# Designing a minibinder against a YbaK/EbsC family protein: a polar rim around a greasy strand surface

The target was a YbaK/EbsC family protein from Candidatus Nanopusillus sp., and the site posed a mixed chemical problem. Its middle was a patch of apolar side chains on beta strands, which rewards greasy contact. Around that patch lay loops with exposed backbone, along with lysines and an aspartate, which reward hydrogen bonds and matched charge. A binder that is all grease neglects the rim, and one that is all polar wastes the middle.

Everything below is computed, not measured: a model predicted each complex, and each effect was read by comparing the predicted interfaces. Whether any of these designs really binds is unknown.

Target sequence: MKKDRNTLINFCKRNNIDIEILISNDTSTSKKVLEKTNIPLDKIGKTVIFVDENKNPFAVLIRAIYKISQNELAKILGKKHIRLAKAEEVINYTGYVPGGISPLDLPIKLILDKELLNYDYIWVGGGDTQTLIKVKISDIIKLQNPQIIEVPKKRIQ

Starting binder, a 72-residue minibinder: MPNLKALLVILVKLIAAQYEEPETQLLVLRQQKEDHKGLSDEFWKKLEKVIEAGSDDSVEKIIKIVKEAAKE

Predicted structure:
């Protein structure tokens, strides 16, 4: 099913979780409000979609400053081979467009990087190319029931 | 003056797209360009070059380009 900002907001409402939403084309901008909307580089997350050797998709949530070590991840998961999903596969497997993937309302398995347990919240995709959401890590865990592992990764310089 | 909300979203979306499949990275860039028409062709060309190069310091370069655009 196609997902966007509106389906994501409705998902959050149905599940009684609070999110903060930032939309790039929102014309109601005060300079003071924007200065208070600080997104630290350390609190930017990404949801990366992989496909295994049997064409089974899964998602990995990590901080955006990392590159996932794909061969090591495949080994940890007991998979022969994994690869990044192509743009059309992202849409087909998740319902989200590639620039809008959220770790919420995912119909596929989510792997959450153990490091994220040290964070109260993270900024992630908000269902479309113009939207970001701030969401509690505890809410992602509650709603998506991810497998939590130490994802093999390398910091991007 | 550029829209700071737009620059923040562009920054975060491009950082989050790093090390995606290369065609997907460029798709995200094109989507951002389509959504944010108030930025110069030079701004987008600089970002495209960084993404196409795919070097280890691409995140730092993207941050620099966005920060320069945030100045008048």

## The site and the starting complex

The binder's helix 1 lay across the target's strands. Its Leu8, Val9 and Val12 met an apolar patch that included the target's Leu22, Ile39, Ile44 and Leu132. Binder Lys13 reached the loops, where its side chain hydrogen-bonded to the backbone of target Gly99, Asp128 and Thr131. Binder Lys5 paired with target Asp26. Helix 2 covered the loops around target Pro98 and Thr129, and helix 4 added an edge contact at target Ile156.

Each trial below was compared with the working design, meaning the best one so far. At first that was the starting binder.

## Helices 1 and 2 over the strands and loops

Trial 1 was L8N. Leu8, on helix 1, had rested against target Leu22 and Ile39. The substitution is predicted to leave binding about where it was, and the working design stayed the same. Asn8 left both apolar residues, contacted target Thr37 and hydrogen-bonded to its backbone. Probably a polar contact made up for the lost greasy one.

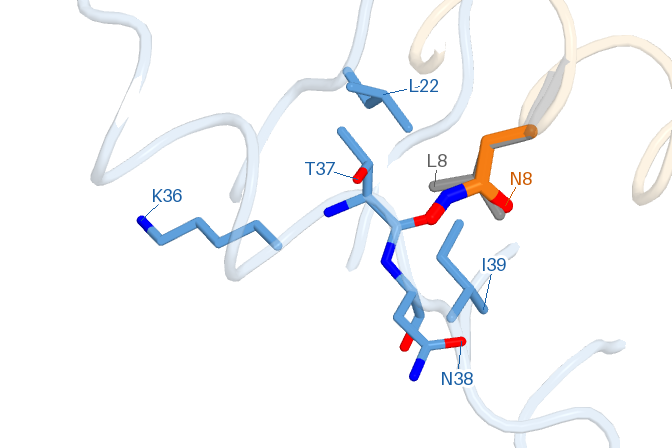
Close-up of L8N, with the old side chain in gray, the new one in orange and the target's residues, including Leu22, Thr37 and Ile39, in blue. The close-ups each come from a single predicted structure, whose polar contacts are dashed; a bond that most other predictions lack is treated as absent in the text.

Trial 2 combined A6L, Q31L and I63V. Ala6 had only grazed target Ser24, Gln31 on helix 2 had sat against target Thr129, and Ile63 on helix 4 had skimmed target Leu41. The modelled interaction became much weaker, so none of the three was kept. The model gave no reliable placement for this variant, so its new contacts can't be read. The loss can't be assigned to any one substitution.

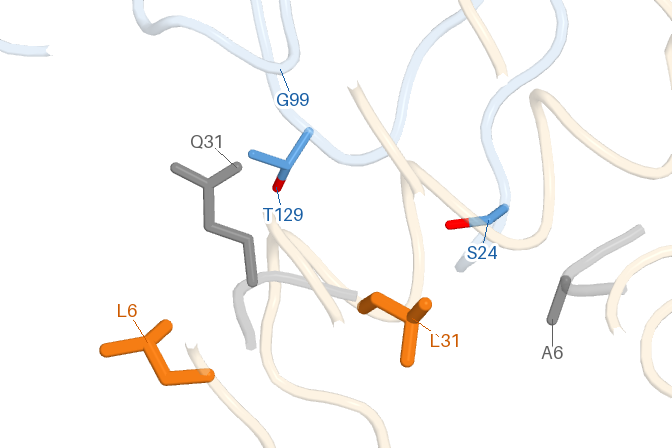
Close-up of A6L and Q31L laid onto the earlier design's pose, with target residues Ser24, Gly99 and Thr129.

Trial 3 combined A6R, K13E and D35N. Ala6 grazed target Ser24. Lys13 held the backbone of target Gly99, Asp128 and Thr131 and lay along Thr129 and Leu132. Asp35, on helix 2, hydrogen-bonded to target Thr129 and touched Gln130. This set is predicted to diminish binding severely, and it was dropped. Again the model settled on no trustworthy arrangement. Reversing the charge at position 13 is a plausible contributor, but the trial didn't isolate it.

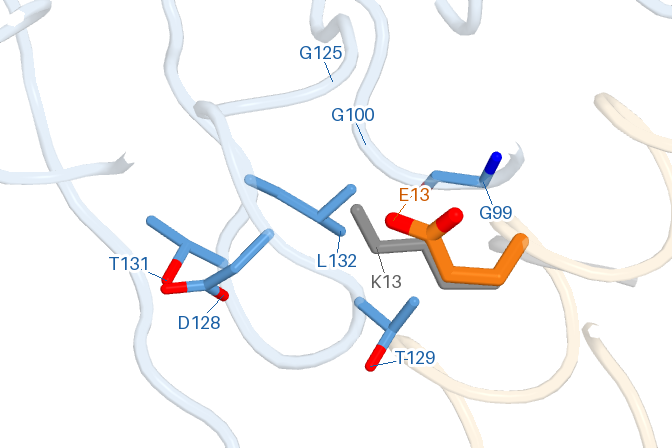
Close-up of K13E, with target residues including Gly99, Asp128, Thr129, Thr131 and Leu132.

Trial 4 combined V9L, A16E and E21M. Val9 had touched target Leu22, Ser24, Gln130 and Leu132. Ala16 had brushed target Gly45, Lys46 and Ala64, and Glu21, in the loop after helix 1, had brushed Leu84 and Ala85. The modelled interface deteriorated badly, and the working design was unchanged. Leu9 lost target Leu22, as did the neighboring Leu8, and Met21 held no lasting contact. Glu16, however, rested on target Lys46 and hydrogen-bonded to the backbone of Gly125. With some contacts lost and others gained, the contacts don't fully explain so large a drop.

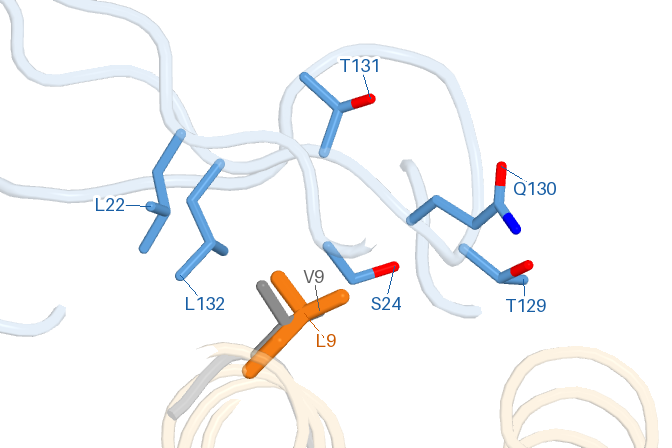
Close-up of V9L, with target residues including Leu22, Ser24, Gln130 and Leu132.

Trial 5 was I15A. Ile15, on helix 1, had lain against target Leu41. The variant is predicted to bind more weakly, and Ile15 was retained. Ala15 merely skimmed target Ala64. The likely reason is size: alanine offers too little apolar surface to replace isoleucine here.

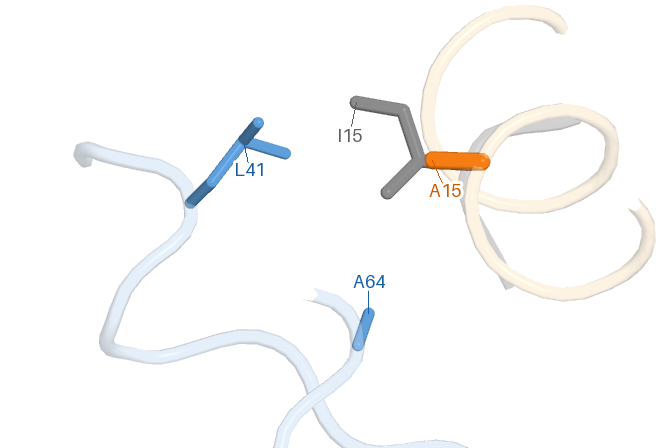
Close-up of I15A, with target residues Leu41 and Ala64.

## The loop after helix 1, and the helix 4 side

Trial 6 was Y19Q. Tyr19, in the loop after helix 1, had touched target Lys67 and Ile156. The substitution is predicted to strengthen binding, so Gln19 was carried forward into the working design. It contacted target Val48, Lys67 and Ile68, and its side chain hydrogen-bonded to the backbone of Ile68. A polar side chain probably suits this stretch because it can satisfy exposed backbone.

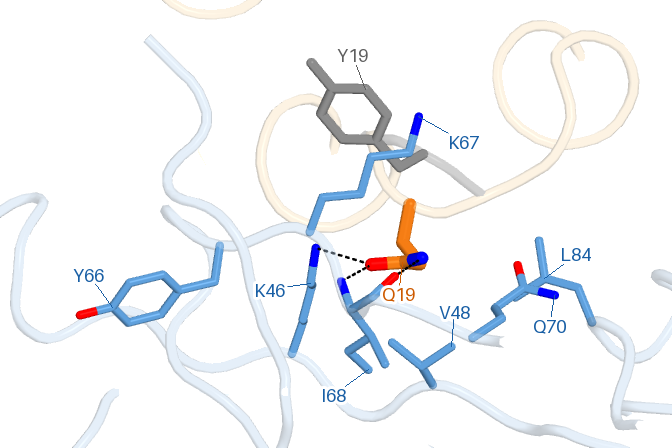
Close-up of Y19Q, with target residues including Val48, Lys67 and Ile68.

Trial 7 combined Q19W, Q31R and D35Y. Gln19 held the contacts just described, Gln31 sat on target Thr129, and Asp35 hydrogen-bonded to Thr129 and touched Gln130. Together the three are predicted to weaken binding greatly, and the working design kept its Gln19, Gln31 and Asp35. Trp19 spread over target Lys46, Val48, Tyr66, Lys67, Leu84 and Ile156 but had no hydrogen bond to Ile68. Arg31 stayed on Thr129, while Tyr35 kept only Gln130. Elsewhere, binder Thr24 gained target Pro98 and His36 gained a hydrogen bond to Gln130, while Lys5 left Leu34. Lost hydrogen bonds at positions 19 and 35 may have outweighed the added contact, though the trial can't separate the two.

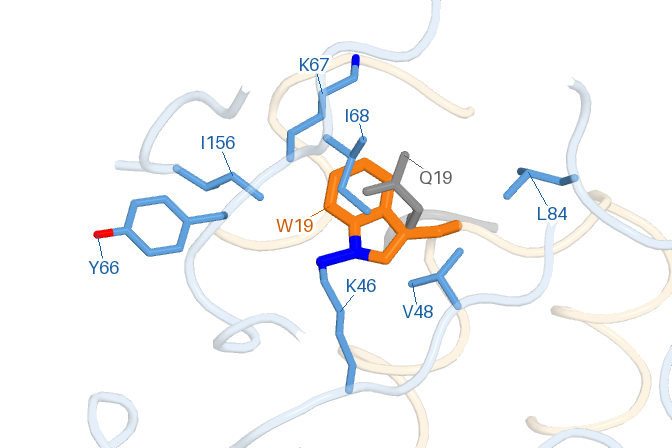
Close-up of Q19W, with target residues including Lys46, Val48, Lys67, Ile68 and Ile156.

Trial 8 was S58Q. Ser58, on helix 4, had no lasting contact with the target. Predicted binding was essentially unchanged, and serine stayed. Gln58 made no lasting contact either. Binder Lys5 did form a salt bridge with target Asp26, and Gln18 came to rest on Ile156, but neither shift moved the overall prediction. A side chain this far from the target probably has little direct say.

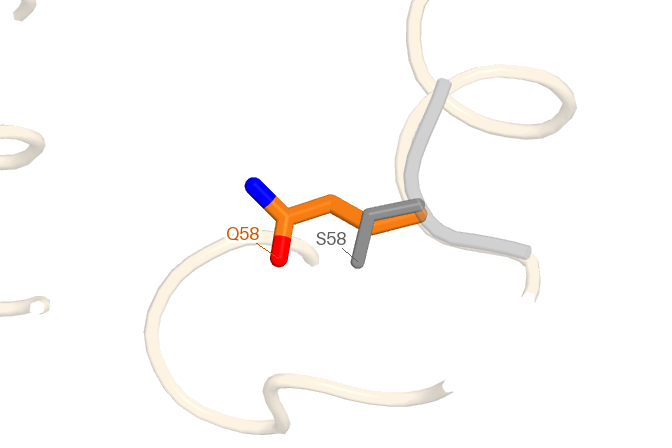
Close-up of S58Q, where no target residue is close enough to be drawn.

## The first turns of helix 1, and the helix 4 edge

Trial 9 was A6L, this time alone. Ala6 had just brushed target Ser24. The modelled interaction got weaker, and alanine was kept. Leu6 pressed more fully on Ser24. Lys5 gained its salt bridge with target Asp26 but let go of Leu34. Most likely a large apolar side chain is a poor match for a small polar serine.

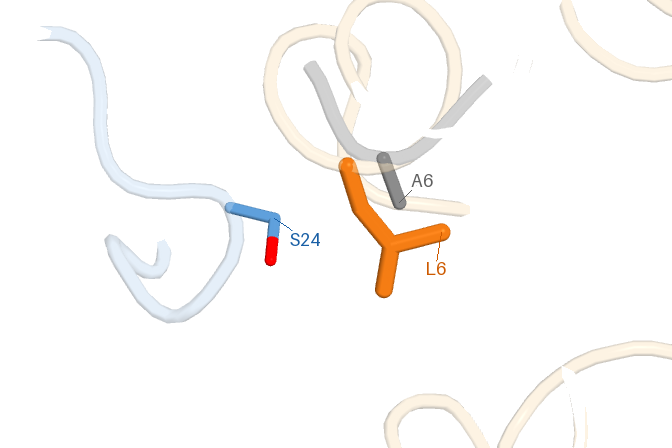
Close-up of A6L, with target residue Ser24.

Trial 10 was L8R, at the position that carried asparagine in the first trial. Leu8 again touched target Leu22 and Ile39. The modelled interface neither improved nor deteriorated to speak of, and leucine remained. Arg8 made only glancing contact with target Leu34, Thr37 and Asn38. The lost apolar contact apparently cost little, which also fits the asparagine result.

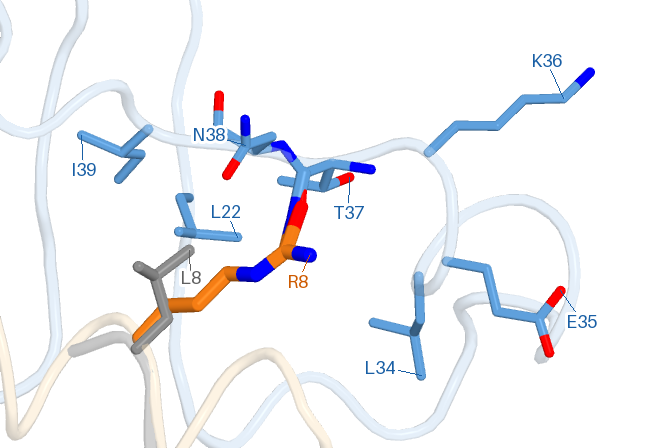
Close-up of L8R, with target residues including Leu22, Leu34, Thr37, Asn38 and Ile39.

Trial 11 was D56Q. Asp56, in the loop before helix 4, had skimmed target Ile156 and Gln157. The change is predicted to make no real difference to binding, and aspartate stayed. Gln56 skimmed the same two residues. With contact so slight, the lost negative charge probably had little to act on.

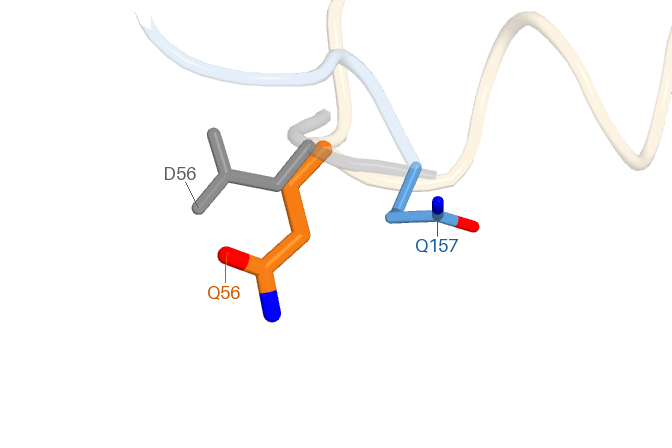
Close-up of D56Q, with target residue Gln157.

Trial 12 was L4P. Leu4, near the start of helix 1, had no lasting contact in the working design. This variant is predicted to bind more tightly, so Pro4 joined Gln19 in the working design. Pro4 did no more than graze target Leu34. The contacts don't explain the gain.

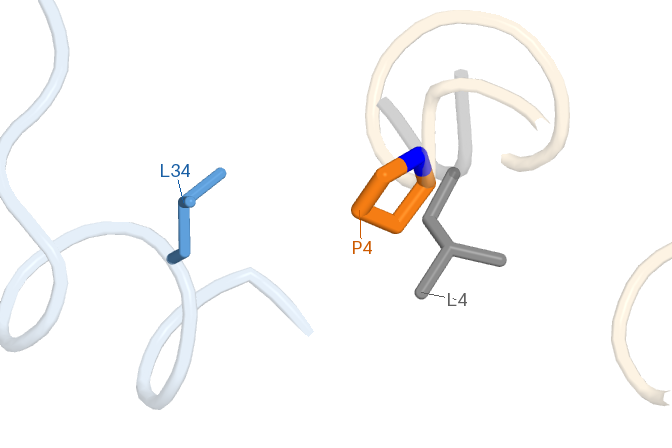
Close-up of L4P, with target residue Leu34.

Trial 13 was K5E. Lys5 had lain against target Leu22, Ser24 and Thr29, with a hydrogen bond to Thr29 and a salt bridge to Asp26. The substitution is predicted to diminish binding, and lysine was retained. Glu5 touched target Leu22 and Thr37 but lost both polar links. Charge is the likely reason, since glutamate and Asp26 are both negative and can't form a salt bridge.

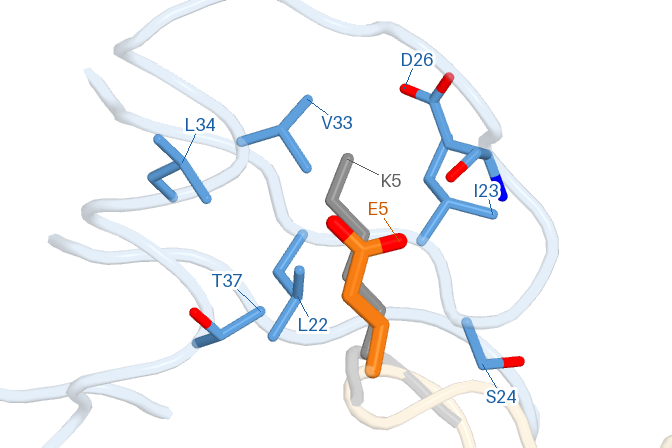
Close-up of K5E, with target residues including Leu22, Ser24, Asp26, Leu34 and Thr37.

Trial 14 was E60K. Glu60, on helix 4, had just reached target Gln157. The modelled interaction held steady, and glutamate stayed. Lys60 lay more firmly on Gln157. Because glutamine is neutral, reversing the binder's charge probably had little effect there.

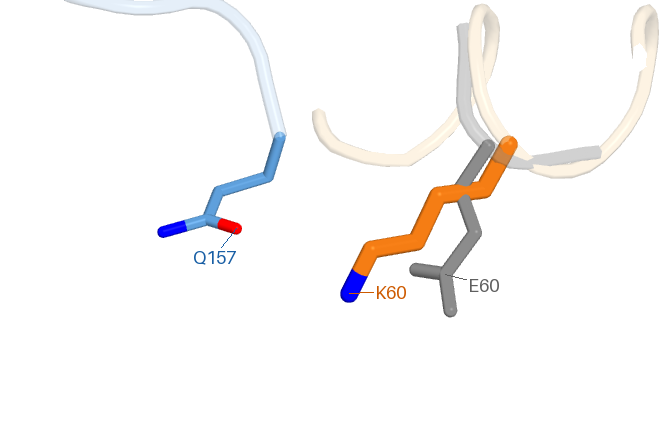
Close-up of E60K, with target residue Gln157.

## The middle of helix 1, and helix 2

Trial 15 was K13A. Lys13 had hydrogen-bonded to the backbone of target Gly99, Asp128 and Thr131 and rested on Gly99, Thr129 and Leu132. The modelled interface deteriorated, and lysine was kept. Ala13 made no lasting contact. Binder Ala16 gained target Lys46, and the backbone of Asp35 gained a hydrogen bond to Gln130. Those gains evidently didn't compensate, probably because alanine has no polar group to offer the loops.

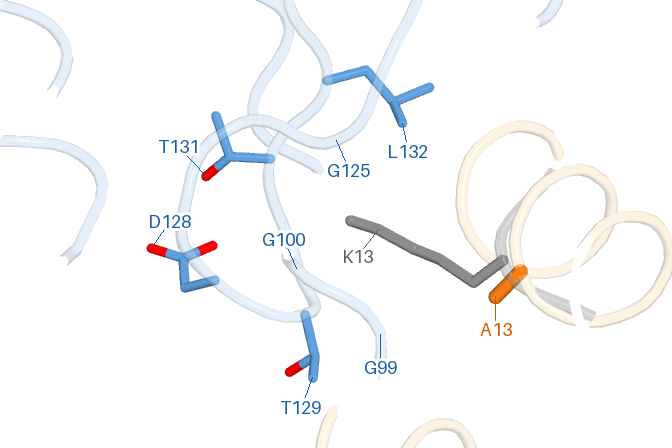
Close-up of K13A, with target residues including Gly99, Asp128, Thr129, Thr131 and Leu132.

Trial 16 was I15W. Ile15 now rested on target Ala64. Predicted binding came out level with the working design, which kept isoleucine. Trp15 covered target Leu41, Ile44, Ala64 and Ile65 and hydrogen-bonded to the backbone of Ala64. The contacts alone would suggest a gain, so they don't explain the flat result.

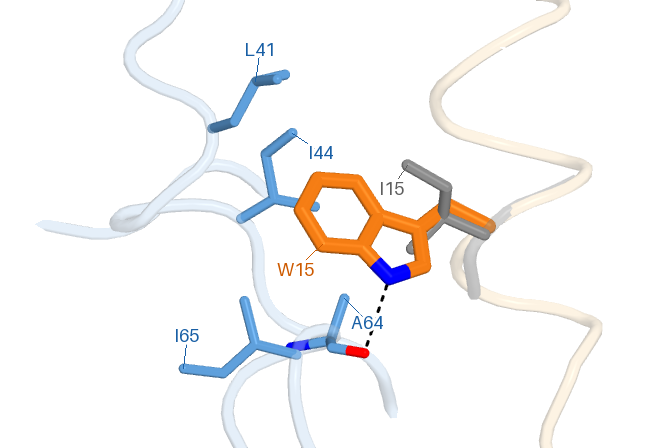
Close-up of I15W, with target residues Leu41, Ile44, Ala64 and Ile65.

Trial 17 combined V9I, V12G and Q19G. Val9 had touched target Ser24, Gln130 and Leu132, and Val12 had touched Ile44 and Leu132. Gln19 had lain on Val48, Lys67 and Ile68 with its hydrogen bond to Ile68. The trio is predicted to weaken binding by a wide margin, and all three old residues stayed. Ile9 widened its reach to target Leu22 and Thr131, but Gly12 and Gly19 made only passing contact. Binder Leu8 left Ile39. The backbone of Gln18 gained a hydrogen bond to Lys46, and the backbones of Asp56 and target Gln157 bonded to each other. Glycine's missing side chain probably accounts for much of the loss, but how it divides between positions 12 and 19 is unknown.

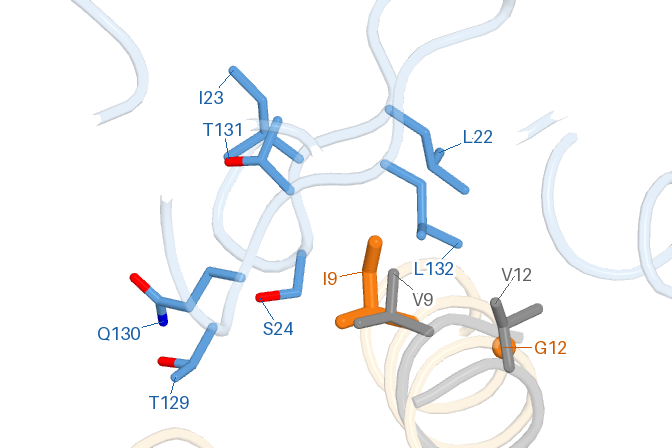
Close-up of V9I and V12G, with target residues including Leu22, Ser24, Gln130, Thr131 and Leu132.

Trial 18 combined L8Q, A16M and V28I. Leu8 had touched target Ile39, Ala16 had skimmed Lys46, and Val28, on helix 2, had skimmed Gly99. The set is predicted to boost binding, and all three substitutions entered the working design. Gln8 contacted target Leu22, Thr37 and Ile39. Met16 reached Ile44, Lys46, Val124 and Leu132, and Ile28 met Pro98 and Gly99. Val9 gave up Leu132. Greater apolar reach at positions 16 and 28 is a reasonable explanation, but the credit belongs to the set.

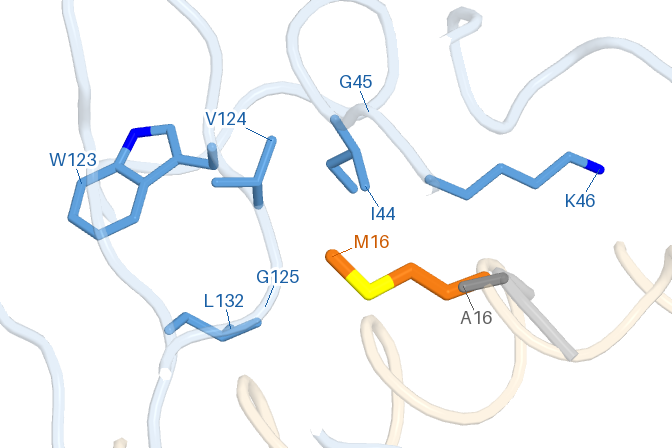
Close-up of A16M, with target residues including Ile44, Lys46, Val124 and Leu132.

Trial 19 was R30K. Arg30, on helix 2, had no lasting contact with the target. Binding is predicted to stay much the same, and arginine was kept. Lys30 touched nothing lasting either. Elsewhere, the Gln8 side chain hydrogen-bonded to the backbone of target Ile39 but left Thr37, and Gln19 added Lys46. Arginine and lysine are both positive, and neither met the target, so little change is unsurprising.

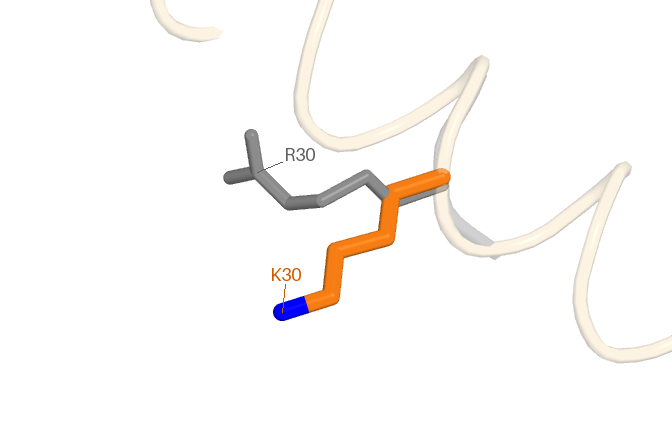
Close-up of R30K, where no target residue is close enough to be drawn.

The best design overall was therefore the one from trial 18, carrying L4P, L8Q, A16M, Y19Q and V28I. It is predicted to bind far more tightly than the starting binder, with a confidently modelled interface.

Final binder sequence: MPNPKALQVILVKLIMAQQEEPETQLLILRQQKEDHKGLSDEFWKKLEKVIEAGSDDSVEKIIKIVKEAAKE

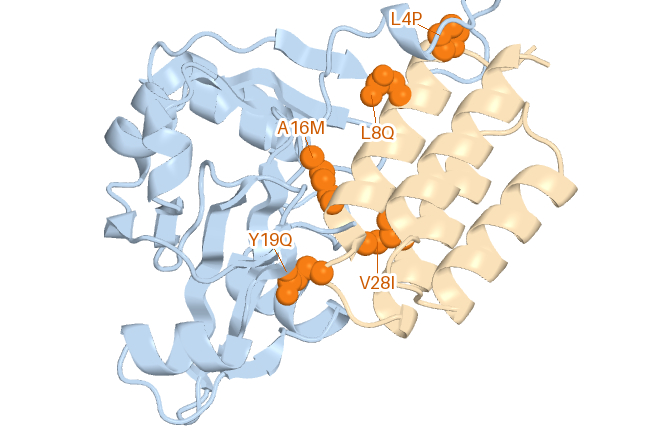
The whole final complex, with the target in pale blue, the binder in pale orange and the side chains that differ from the start as orange spheres.

## What this target wants from a binder

The predictions favored a helix that put apolar side chains over the strands and polar ones at the rim. The clearest polar anchor was binder Lys13, whose long side chain met the loop backbone around target Gly99, Asp128 and Thr131. Alanine there was predicted to be weaker, and glutamate appeared only in a set that fared badly. Position 5 favored lysine over glutamate, in keeping with nearby target Asp26, although the salt bridge wasn't present in every model. Position 19 favored glutamine over tyrosine. Tryptophan and glycine there appeared only in sets that lost heavily.

In the apolar middle, position 15 favored real bulk: alanine was weaker, while tryptophan merely matched isoleucine. Methionine at 16 and isoleucine at 28 look promising, but they were tested only together and alongside L8Q. Valines 9 and 12 kept their places, yet their replacements were never tried alone. The same doubt covers Gln31 and Asp35, although Asp35's hydrogen bond to target Thr129 is a sensible one to preserve.

Position 6 favored a small residue beside target Ser24. Position 8 was tolerant, with leucine, asparagine and arginine predicted to be about equal. Proline at 4 was favored for reasons the contacts don't show. Single changes at 30, 56, 58 and 60 hardly mattered, so the predictions gave little reason to look there for tighter binding.

What the predictions most advised against was removing the lysine at 13, reversing the charge at 5, shrinking 15 and enlarging 6 with leucine. They also showed that broader contact was no guarantee of a stronger predicted interface.